# Antibody variants at a charged surface of Pyrococcus abyssi QueD

A surface that mixes acidic and basic side chains with nonpolar patches poses a chemical problem: a binder must replace the water around polar groups without crowding like charges together. The target here, the putative 6-carboxy-5,6,7,8-tetrahydropterin synthase (queD) of Pyrococcus abyssi, presents such a surface to an antibody Fv. All structures and outcomes are computed predictions, with nothing measured in a laboratory.

Target sequence: MKRVVSIKRRIYWTKEFDSSHFLELEYESKCRRLHGHTYRVEVEIEGEPNEHGMIFDFNHLSELIKTLDHKVIVSEKWVRYEEGYVLIEKNDKLLKLPRSEVVVIDKPNVTAEYIAEWISERILENAGENVREIRVRVWEDPRSYAEITLTLKPQGS

Starting design: VH: QVQLVESGGGVVQPGRSLRLSCTASGFKFSSYRMHWVRQAPAKGLEWVATISYDASKKQYADSVEGRFTFSRDNSQDTLYLQLNSLRPEDTAVYYCAKIWYQQEKYFDLWGQGTMVTVSS VL: AIRMTQSPSSFSASTGDRVTITCRASKGISNYVAWYQQKSGKAPKFLIYKASTLQSGVPSRFSGSGSGTDFTLTINSLQSEDFATYYCQQYVSYPLTFGQGTRVEIT

Here is the predicted structure of the unmutated complex.
């Protein structure tokens, strides 16, 4: 007769979003130009059900990714704010865009790695003590992704 | 559990200095812009200063510019606010606070505050 | 700097009352308004952003409305834990500024 030794629980969620960006690079690259991707985000969360029977609420993930969708994503390093607008100066660009059309991330560049980090950090903020691991993959195209894995320690003990 | 804990408040005479600290836990501190907000006794809230995630950009309220210096140590998840040339009107509870997102500059996490009293 | 003016500065109410607090900005700020609750001796607690969006975990008896320069916070059926001081805040531009506060007291 087989016995259950342990139970590991994991949830999976995915969504696409459309964004534009450019990279700060010291060498010539087409990626230095403003361009767009249809990104795909995959989120895996391991943990135990909370008092509502959920490891993590999928609605929070949906609202988080909505923040990025149909936006220009830029580094905080490149921006100034002028009443209702964001000014972006980098790579011989000067852009003035309505504040609602831009996402400014607290990262030195806007690579798939940094986008995945930014997402993982916002997921972590909403994770209860029941969560043990957060994994985020960001696909720039069908063939390549960046992945961030956060392994969490229990608080207080 | 995300939290911010301030320390370093006390009673000092005008013209003296204090250094406030704020220790963060439960979030990736090194990736967030941080703020100080103060509240004089029985008064409203006043934004004091902000510092970028890597400390490369700082901004101060006019009332404290030139006297206060904001810094951070990302290896220790700690903020510092150096209060120089203190005046009686600087008497307040000082809170460290976090914004949720760069374009949404509302404070979704506050510490419990540390009291600074400047009196002769 | 954008001035935020709250009214009234204080008033008395009973549990079950409908409470309305207003906040006026000195210039148009679209919907970039947040509301906070502060109980005596405690740090402010974040309630509402974008003028009308409730933070997760905030009771549905709280609501916000407004756009441009005039904003309101409403508490339908006041509870004993709602006696506190309430602040509005604009987050359109630095310096970030708060209303002077509205103290809701028990009758």
């Amino acid at each position: 007769m087989k016995r259950v030794v342990s139970i590991k629980r994991r949830i999976y969620w995915t969504k696409e979003f459309d964004s534009s960006h450019f990279l700060e690079l010291e060498y010539e690259s087409k990626c230095r130009r403003l361009h767009g991707h249809t990104y795909r985000v995959e989120v895996e969360i391991e943990g135990e059900p909370n008092e509502h029977g959920m490891i993590f609420d999928f609605n929070h993930l949906s609202e988080l990714i909505k923040t990025l969708d149909h936006k220009v994503i830029v580094s905080e390093k490149w921006v100034r704010y002028e009443e209702g607008y964001v000014l972006i100066e980098k790579n011989d660009k000067l852009l003035k865009l309505p504040r609602s059309e831009v996402v400014v991330i607290d990262k030195p560049n806007v690579t798939a790695e940094y986008i995945a980090e930014w997402i993982s950090e916002r997921i972590l903020e909403n994770a209860g003590e029941n969560v043990r691991e957060i994994r985020v993959r960001v696909w720039e195209d069908p063939r390549s992704y960046a992945e961030i894995t956060l392994t969490l320690k229990p608080q207080g003990s | 559990q995300v939290q911010l804990v301030e320390s370093g408040g006390g009673v000092v005479q005008p013209g003296r200095s204090l250094r406030l600290s704020c220790t963060a836990s439960g979030f990736k501190f090194s990736s967030y812009r941080m703020h100080w907000v103060r509240q004089a006794p029985a008064k409203g809230l006043e934004w004091v200063a902000t510092i970028s995630y890597d400390a490369s950009k700082k901004q101060y309220a006019d009332s404290v510019e030139g006297r206060f210096t904001f810094s951070r140590d990302n290896s220790q998840d700690t903020l510092y606010l150096q209060l120089n040339s203190l005046r009686p009107e600087d008497t307040a509870v000082y809170y460290c606070a976090k914004i949720w997102y760069q374009q949404e500059k509302y404070f979704d996490l506050w510490g419990q505050g540390t009291m600074v009293t400047v009196s002769s | 700097a954008i001035r935020m003016t709250q009214s009234p500065s204080s008033f008395s109410a009973s549990t079950g009352d409908r409470v309305t607090i207003t906040c006026r900005a000195s210039k148009g700020i679209s919907n970039y308004v947040a509301w906070y609750q502060q109980k005596s001796g405690k740090a402010p607690k974040f309630l509402i952003y974008k003028a009308s969006t409730l933070q997760s975990g905030v009771p549905s008896r709280f609501s916000g409305s407004g756009s441009g320069t005039d904003f309101t916070l409403t508490i339908n059926s006041l509870q004993s834990e709602d006696f506190a001081t309430y602040y509005c805040q604009q987050y359109v531009s630095y310096p970030l500024t708060f209303g002077q506060g509205t103290r809701v007291e028990i009758t």

Numbering runs sequentially along each chain. Binder residues carry HC (heavy chain) or LC (light chain), and unprefixed residues belong to the target. Each trial is built on and compared with the current lead, initially the starting design.

## CDR-H3 and CDR-H1

Trial 1 combines HC p.Lys98Arg + HC p.Gln103Trp. The lysine forms a salt bridge with Glu125, while the glutamine lies against Arg99, Val103 and Val104 and hydrogen-bonds to the backbone of Val102 and Val104. The result is a large predicted loss, with no reliable placement of the antibody. An indole may fit poorly against this target strand, but either change could be responsible.

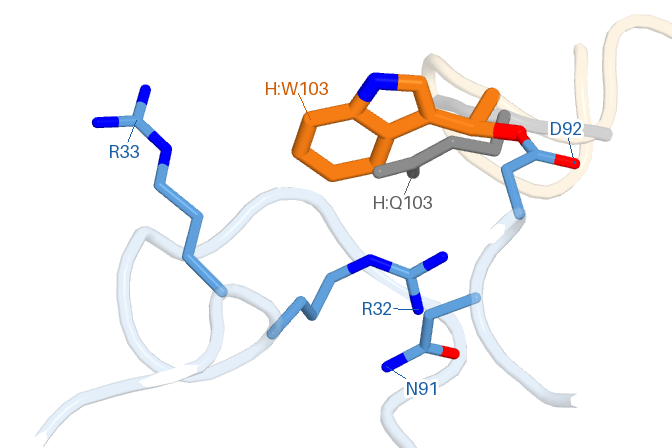
HC p.Gln103Trp, with the old binder overlaid on the new pose, shows the old side chain in gray, the new in orange and target Arg32, Arg33, Asn91 and Asp92 in blue. Each close-up shows one of several predicted models, with close polar atoms joined by dashes; the description keeps to bonds found in a majority of the models.

Trial 2, HC p.Trp100Glu, replaces a ring that only grazes Thr67, Arg122 and Glu125. The variant ranks far lower, and its pose is uncertain. Such light contacts do not explain so large an effect.

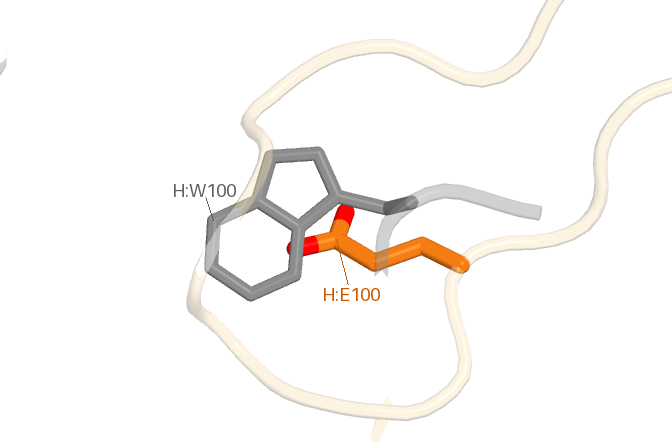
HC p.Trp100Glu is shown with the old binder overlaid on the new pose and no target residue near enough to draw.

Trial 3 makes HC p.Ser31His + HC p.Leu109Trp. The CDR-H1 serine hydrogen-bonds to Lys107 and Glu121, whereas the CDR-H3 leucine has no persistent target contact. A large predicted loss follows, leaving no dependable pose. Histidine may be too bulky for the serine's place, although its effect is not isolated.

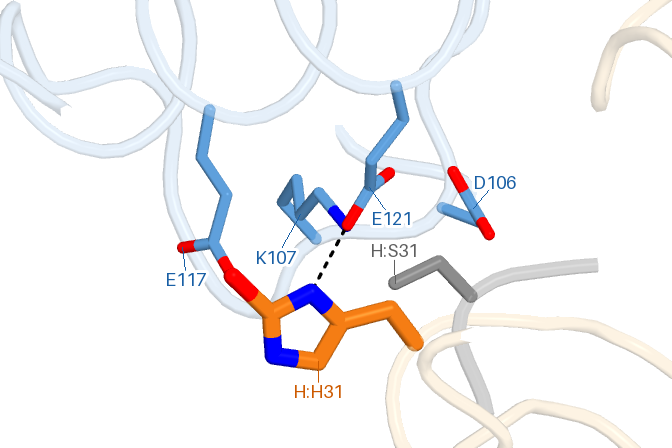
HC p.Ser31His appears with target Asp106, Lys107, Glu117 and Glu121.

## CDR-L3 and CDR-H2

In trial 4, LC p.Tyr91Leu alters a CDR-L3 residue whose backbone hydrogen-bonds to Arg99. It ranks far lower, and the complex cannot be modelled with confidence. Leucine has the same backbone groups, so the ring may matter indirectly, perhaps by supporting the loops.

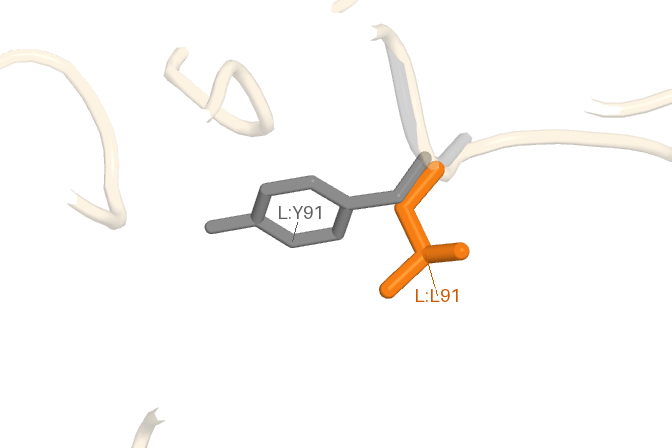
LC p.Tyr91Leu is shown with the old binder superposed on the new pose and no target residue within drawing range.

Trial 5 pairs HC p.Leu109Tyr + LC p.Val92Tyr. The leucine makes no lasting contact, and the valine hydrogen-bonds to Arg99 through its backbone. The pair brings a predicted gain and becomes the current lead. LC Tyr92 keeps that bond, rests against Glu83 and Gly84, and hydrogen-bonds to the Gly84 backbone, while HC Gln103 loses its packing with Val103. The ring's reach to this target loop plausibly helps, although HC Tyr109, still without steady contact, could contribute indirectly.

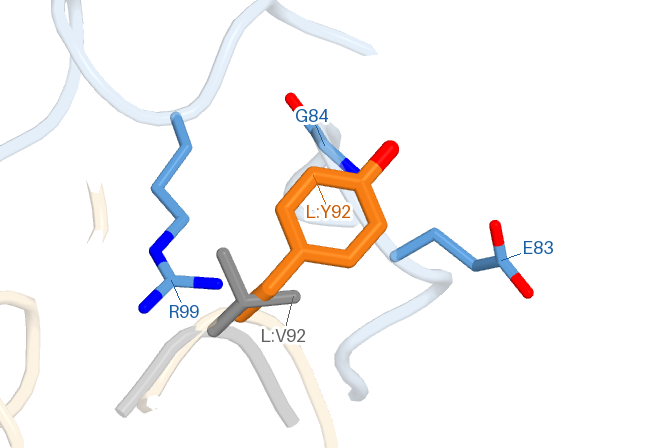
LC p.Val92Tyr appears with target Glu83, Gly84 and Arg99.

Trial 6, HC p.Asp54Glu, lengthens a CDR-H2 acid that pairs with Lys77 close to the like-charged Glu76. The predicted loss is large, and no trustworthy pose emerges. Because charge is conserved, the carboxylate's exact placement probably matters.

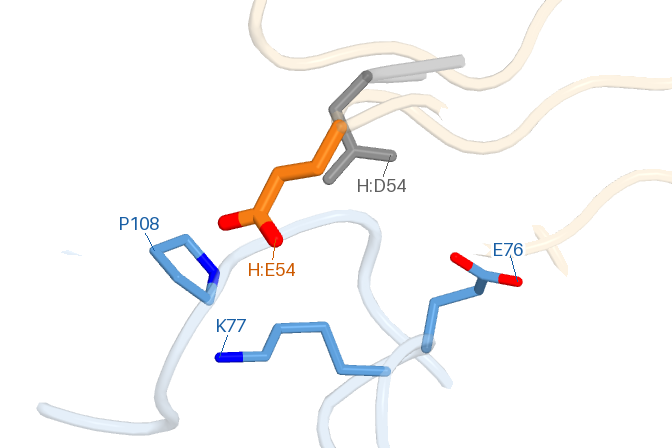
HC p.Asp54Glu is drawn with target Glu76, Lys77 and Pro108.

Trial 7 introduces HC p.Tyr53His + LC p.Tyr92Val. HC Tyr53 contacts Glu76, Lys77, Asp106 and Lys107, and LC Tyr92 engages Glu83, Gly84 and Arg99. This variant ranks far lower, with its placement unresolved. The reversion probably gives up the loop contact, but the starting design holds a pose with that valine, which suggests that shrinking HC Tyr53 also has a cost.

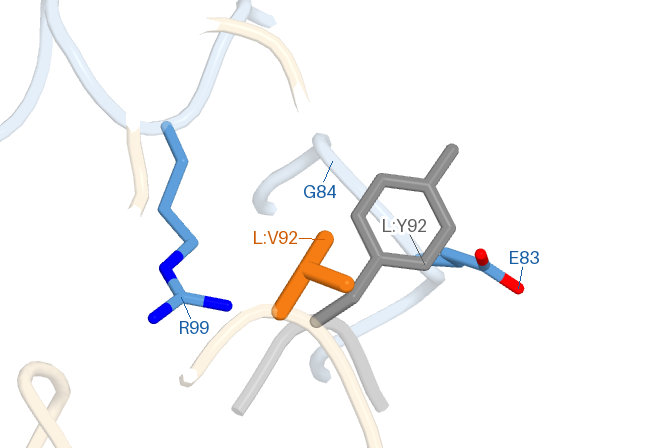
LC p.Tyr92Val is drawn with target Glu83, Gly84 and Arg99.

## Around target Arg99, Val104 and Lys107

Trial 8, HC p.Lys105Trp, replaces a CDR-H3 positive charge lying near the positive Arg99. It ranks slightly higher and is carried forward. The indole lies against Tyr81 and Arg99, likely exchanging repulsion for packing. HC Gln103 also gains contact with Tyr81, and HC Gln102 shifts its packing from Asp106 toward Glu76, but LC Tyr92 loses its bond to Gly84.

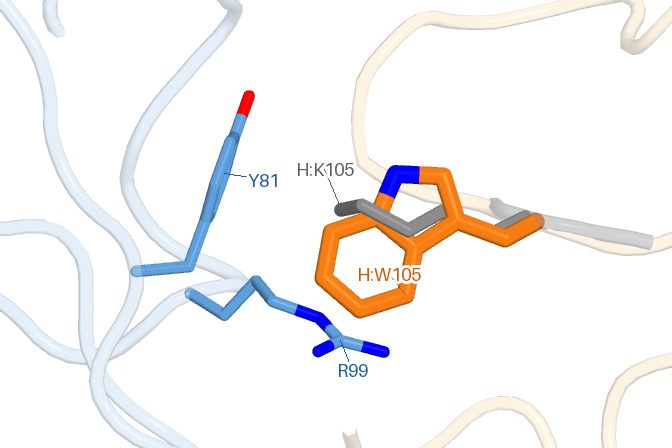
HC p.Lys105Trp appears with target Tyr81 and Arg99.

Trial 9 tests HC p.Ser31Lys, at the serine that bonds to Lys107 and Glu121. The outcome is a large predicted loss without a credible pose. A long cation beside Lys107 is probably unfavorable, and together with trial 3 this suggests a preference for a small polar residue.

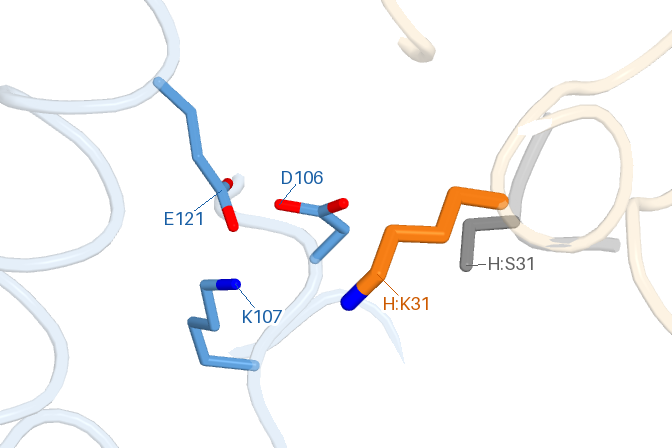
HC p.Ser31Lys is shown with target Asp106, Lys107 and Glu121, the old binder overlaid on the new pose.

In trial 10, HC p.Gln102Gly removes a side chain that rests on Glu76 and Val104. The variant ranks higher and becomes the current lead. Glycine only brushes Tyr81, Val104 and Asp106, and HC Gln103 loses its packing with Arg99. These contacts do not account for the gain, though glycine may let the loop settle more easily beside the target strand.

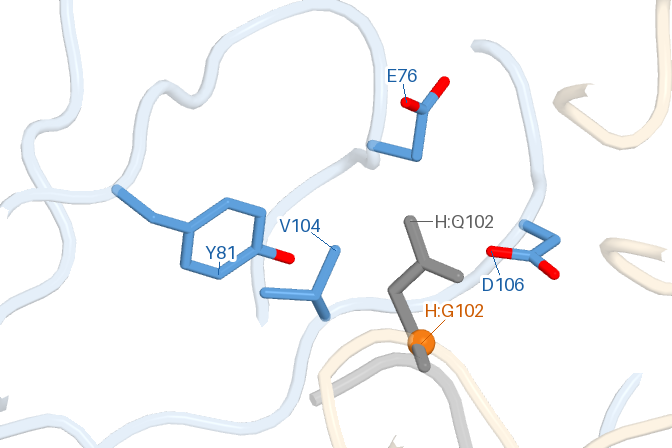
HC p.Gln102Gly appears with target Glu76, Tyr81, Val104 and Asp106.

Trial 11, LC p.Tyr32Asp, substitutes an acid for the CDR-L1 ring lying against Arg99. A predicted loss results. Both LC Asp32 and HC Glu104 now form salt bridges with Arg99, but HC Trp105 loses its packing there. HC Tyr53 also shifts from Lys77 to Glu76, and the bridge from HC Asp54 to Lys77 breaks. The new ion pairs apparently do not repay these disruptions.

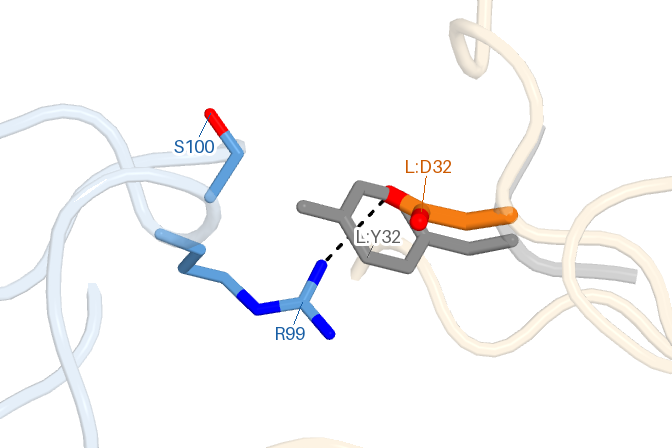
LC p.Tyr32Asp is drawn with target Arg99 and Ser100.

## The target's Val104 strand and Glu121 helix

Trial 12 combines HC p.Lys28Val + HC p.Gln103Asn. The CDR-H1 lysine touches Glu121. The glutamine contacts Tyr81, Val103 and Val104 and bonds to Arg99 and the backbone of Val102 and Val104. A slight predicted gain makes this the current lead. HC Val28 still touches Glu121, and HC Asn103 keeps the hydrogen bonds and adds one to the Arg99 backbone. Its packing with Val103 lapses, as does that of HC Tyr53 with Lys77. The shorter amide may suit the strand better, but the two changes cannot be separated.

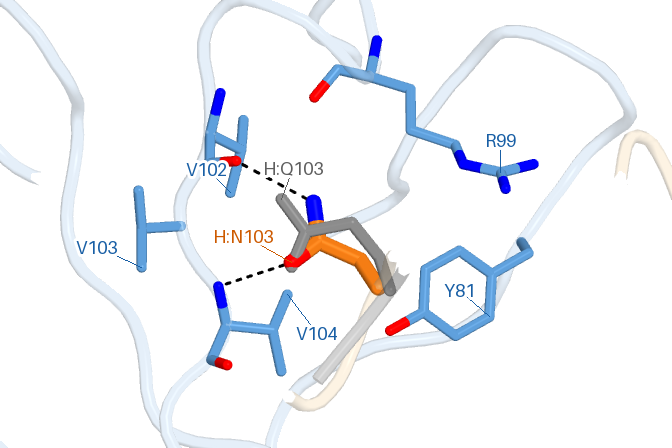
HC p.Gln103Asn appears with target Tyr81, Arg99, Val102, Val103 and Val104.

Trial 13 makes HC p.Ser31Lys + HC p.Arg33His. The serine links Lys107 and Glu121, and the arginine pairs with Glu76 while its backbone bonds to Asp106. The variant ranks far lower and has no well-defined pose. The lysine alone gives a large loss in trial 9, so the histidine's share is unknown.

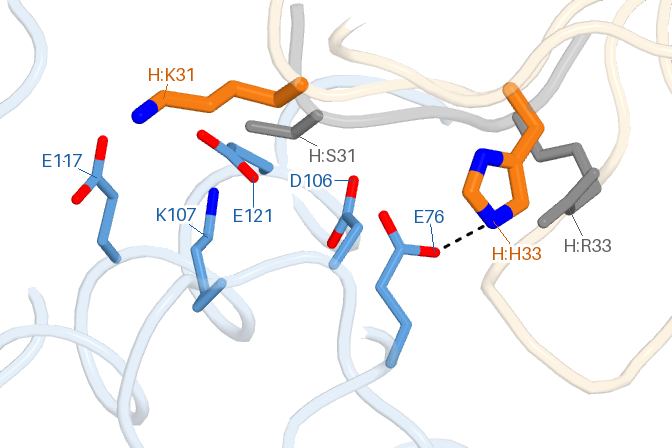
HC p.Ser31Lys + HC p.Arg33His is drawn with target Glu76, Asp106, Lys107, Glu117 and Glu121.

Trial 14 pairs HC p.Trp100Glu + LC p.Tyr32Gln. In the current lead, the tryptophan sits against Leu64, Thr67 and Arg122, and the tyrosine against Arg99. The ranking is essentially unchanged, and the pair is not retained. HC Glu100 keeps a backbone hydrogen bond to Arg122 but meets the like-charged Glu125, while LC Gln32 hydrogen-bonds to Arg99. LC Ser56 gains a bond to His60, HC Tyr53 regains Lys77, and HC Arg33 loses its bond to Asp106. The contrast with trial 2 suggests that tolerance of this glutamate depends on the accompanying change or on those already carried forward.

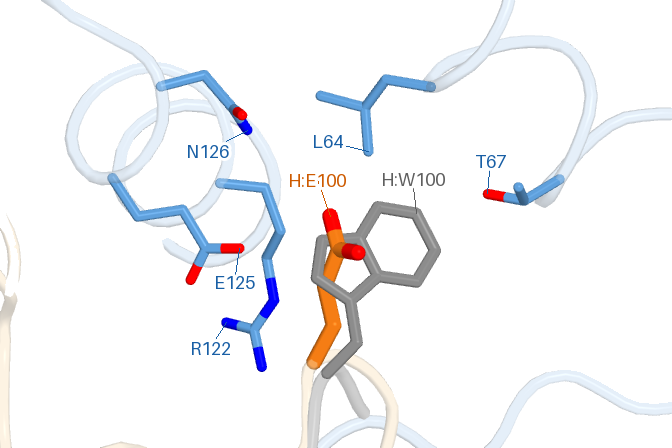
HC p.Trp100Glu appears with target Leu64, Thr67, Arg122, Glu125 and Asn126.

Trial 15 introduces HC p.Val28Leu + HC p.Asn103Met. The valine touches Glu121, and the asparagine bonds to the backbone of Arg99, Val102 and Val104. This variant ranks lower. Leucine additionally reaches Leu150, methionine extends its packing to Val86, Arg99 and Val102, and LC Ser93 engages Glu83. However, the amide's bonds disappear, as do the contacts of HC Arg33 with Asp106 and HC Tyr101 with Thr67. Nonpolar packing probably cannot replace hydrogen bonds to this backbone, although neither change is tested alone.

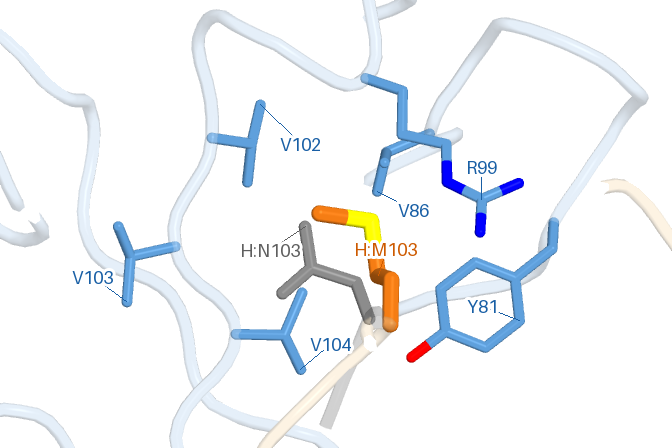
HC p.Asn103Met is drawn with target Tyr81, Val86, Arg99, Val102, Val103 and Val104.

## The whole interface

The best design is that of trial 12, which ranks far higher than the start and has a confidently predicted interface. It carries HC p.Lys28Val + HC p.Gln102Gly + HC p.Gln103Asn + HC p.Lys105Trp + HC p.Leu109Tyr + LC p.Val92Tyr.

Final design: VH: QVQLVESGGGVVQPGRSLRLSCTASGFVFSSYRMHWVRQAPAKGLEWVATISYDASKKQYADSVEGRFTFSRDNSQDTLYLQLNSLRPEDTAVYYCAKIWYGNEWYFDYWGQGTMVTVSS VL: AIRMTQSPSSFSASTGDRVTITCRASKGISNYVAWYQQKSGKAPKFLIYKASTLQSGVPSRFSGSGSGTDFTLTINSLQSEDFATYYCQQYYSYPLTFGQGTRVEIT

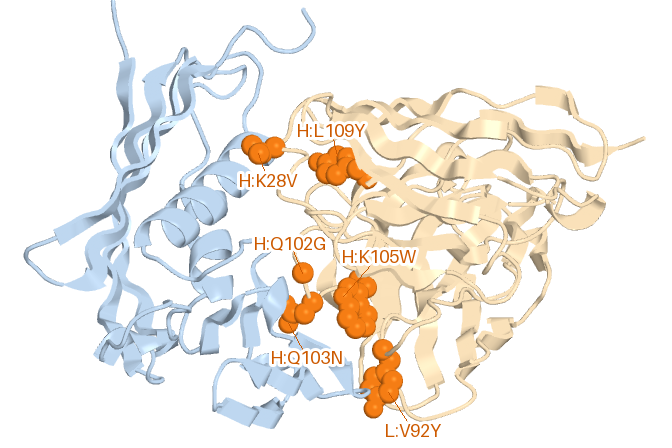
The final complex shows the target in pale blue, the binder in pale orange and side chains that differ from the start as orange spheres.

The predictions favor a CDR-H3 that hydrogen-bonds to the target's main chain, with glycine at HC 102 pairing backbone to backbone with Val104 and an amide at HC 103 bonding alongside it. They favor aromatic rings around this center: HC Trp105 against Tyr81 and Arg99, LC Tyr92 against Glu83 and Gly84, and tyrosine retained at LC 91 and probably HC 53. HC Tyr101, never varied, covers Thr67, Val103 and Trp118.

Among the charged target residues, the preferred designs keep a small hydroxyl at HC 31 between Lys107 and Glu121 and a short acid at HC 54 for Lys77. They also retain HC Arg33 and HC Lys57 facing Glu76, and HC Lys98 facing Glu125. The predictions argue against enlarging HC 31, lengthening HC 54, trading the LC 32 ring for aspartate and, less certainly, placing a large nonpolar side chain at HC 103. An added salt bridge or broader packing does not by itself raise the ranking when established contacts are lost in exchange.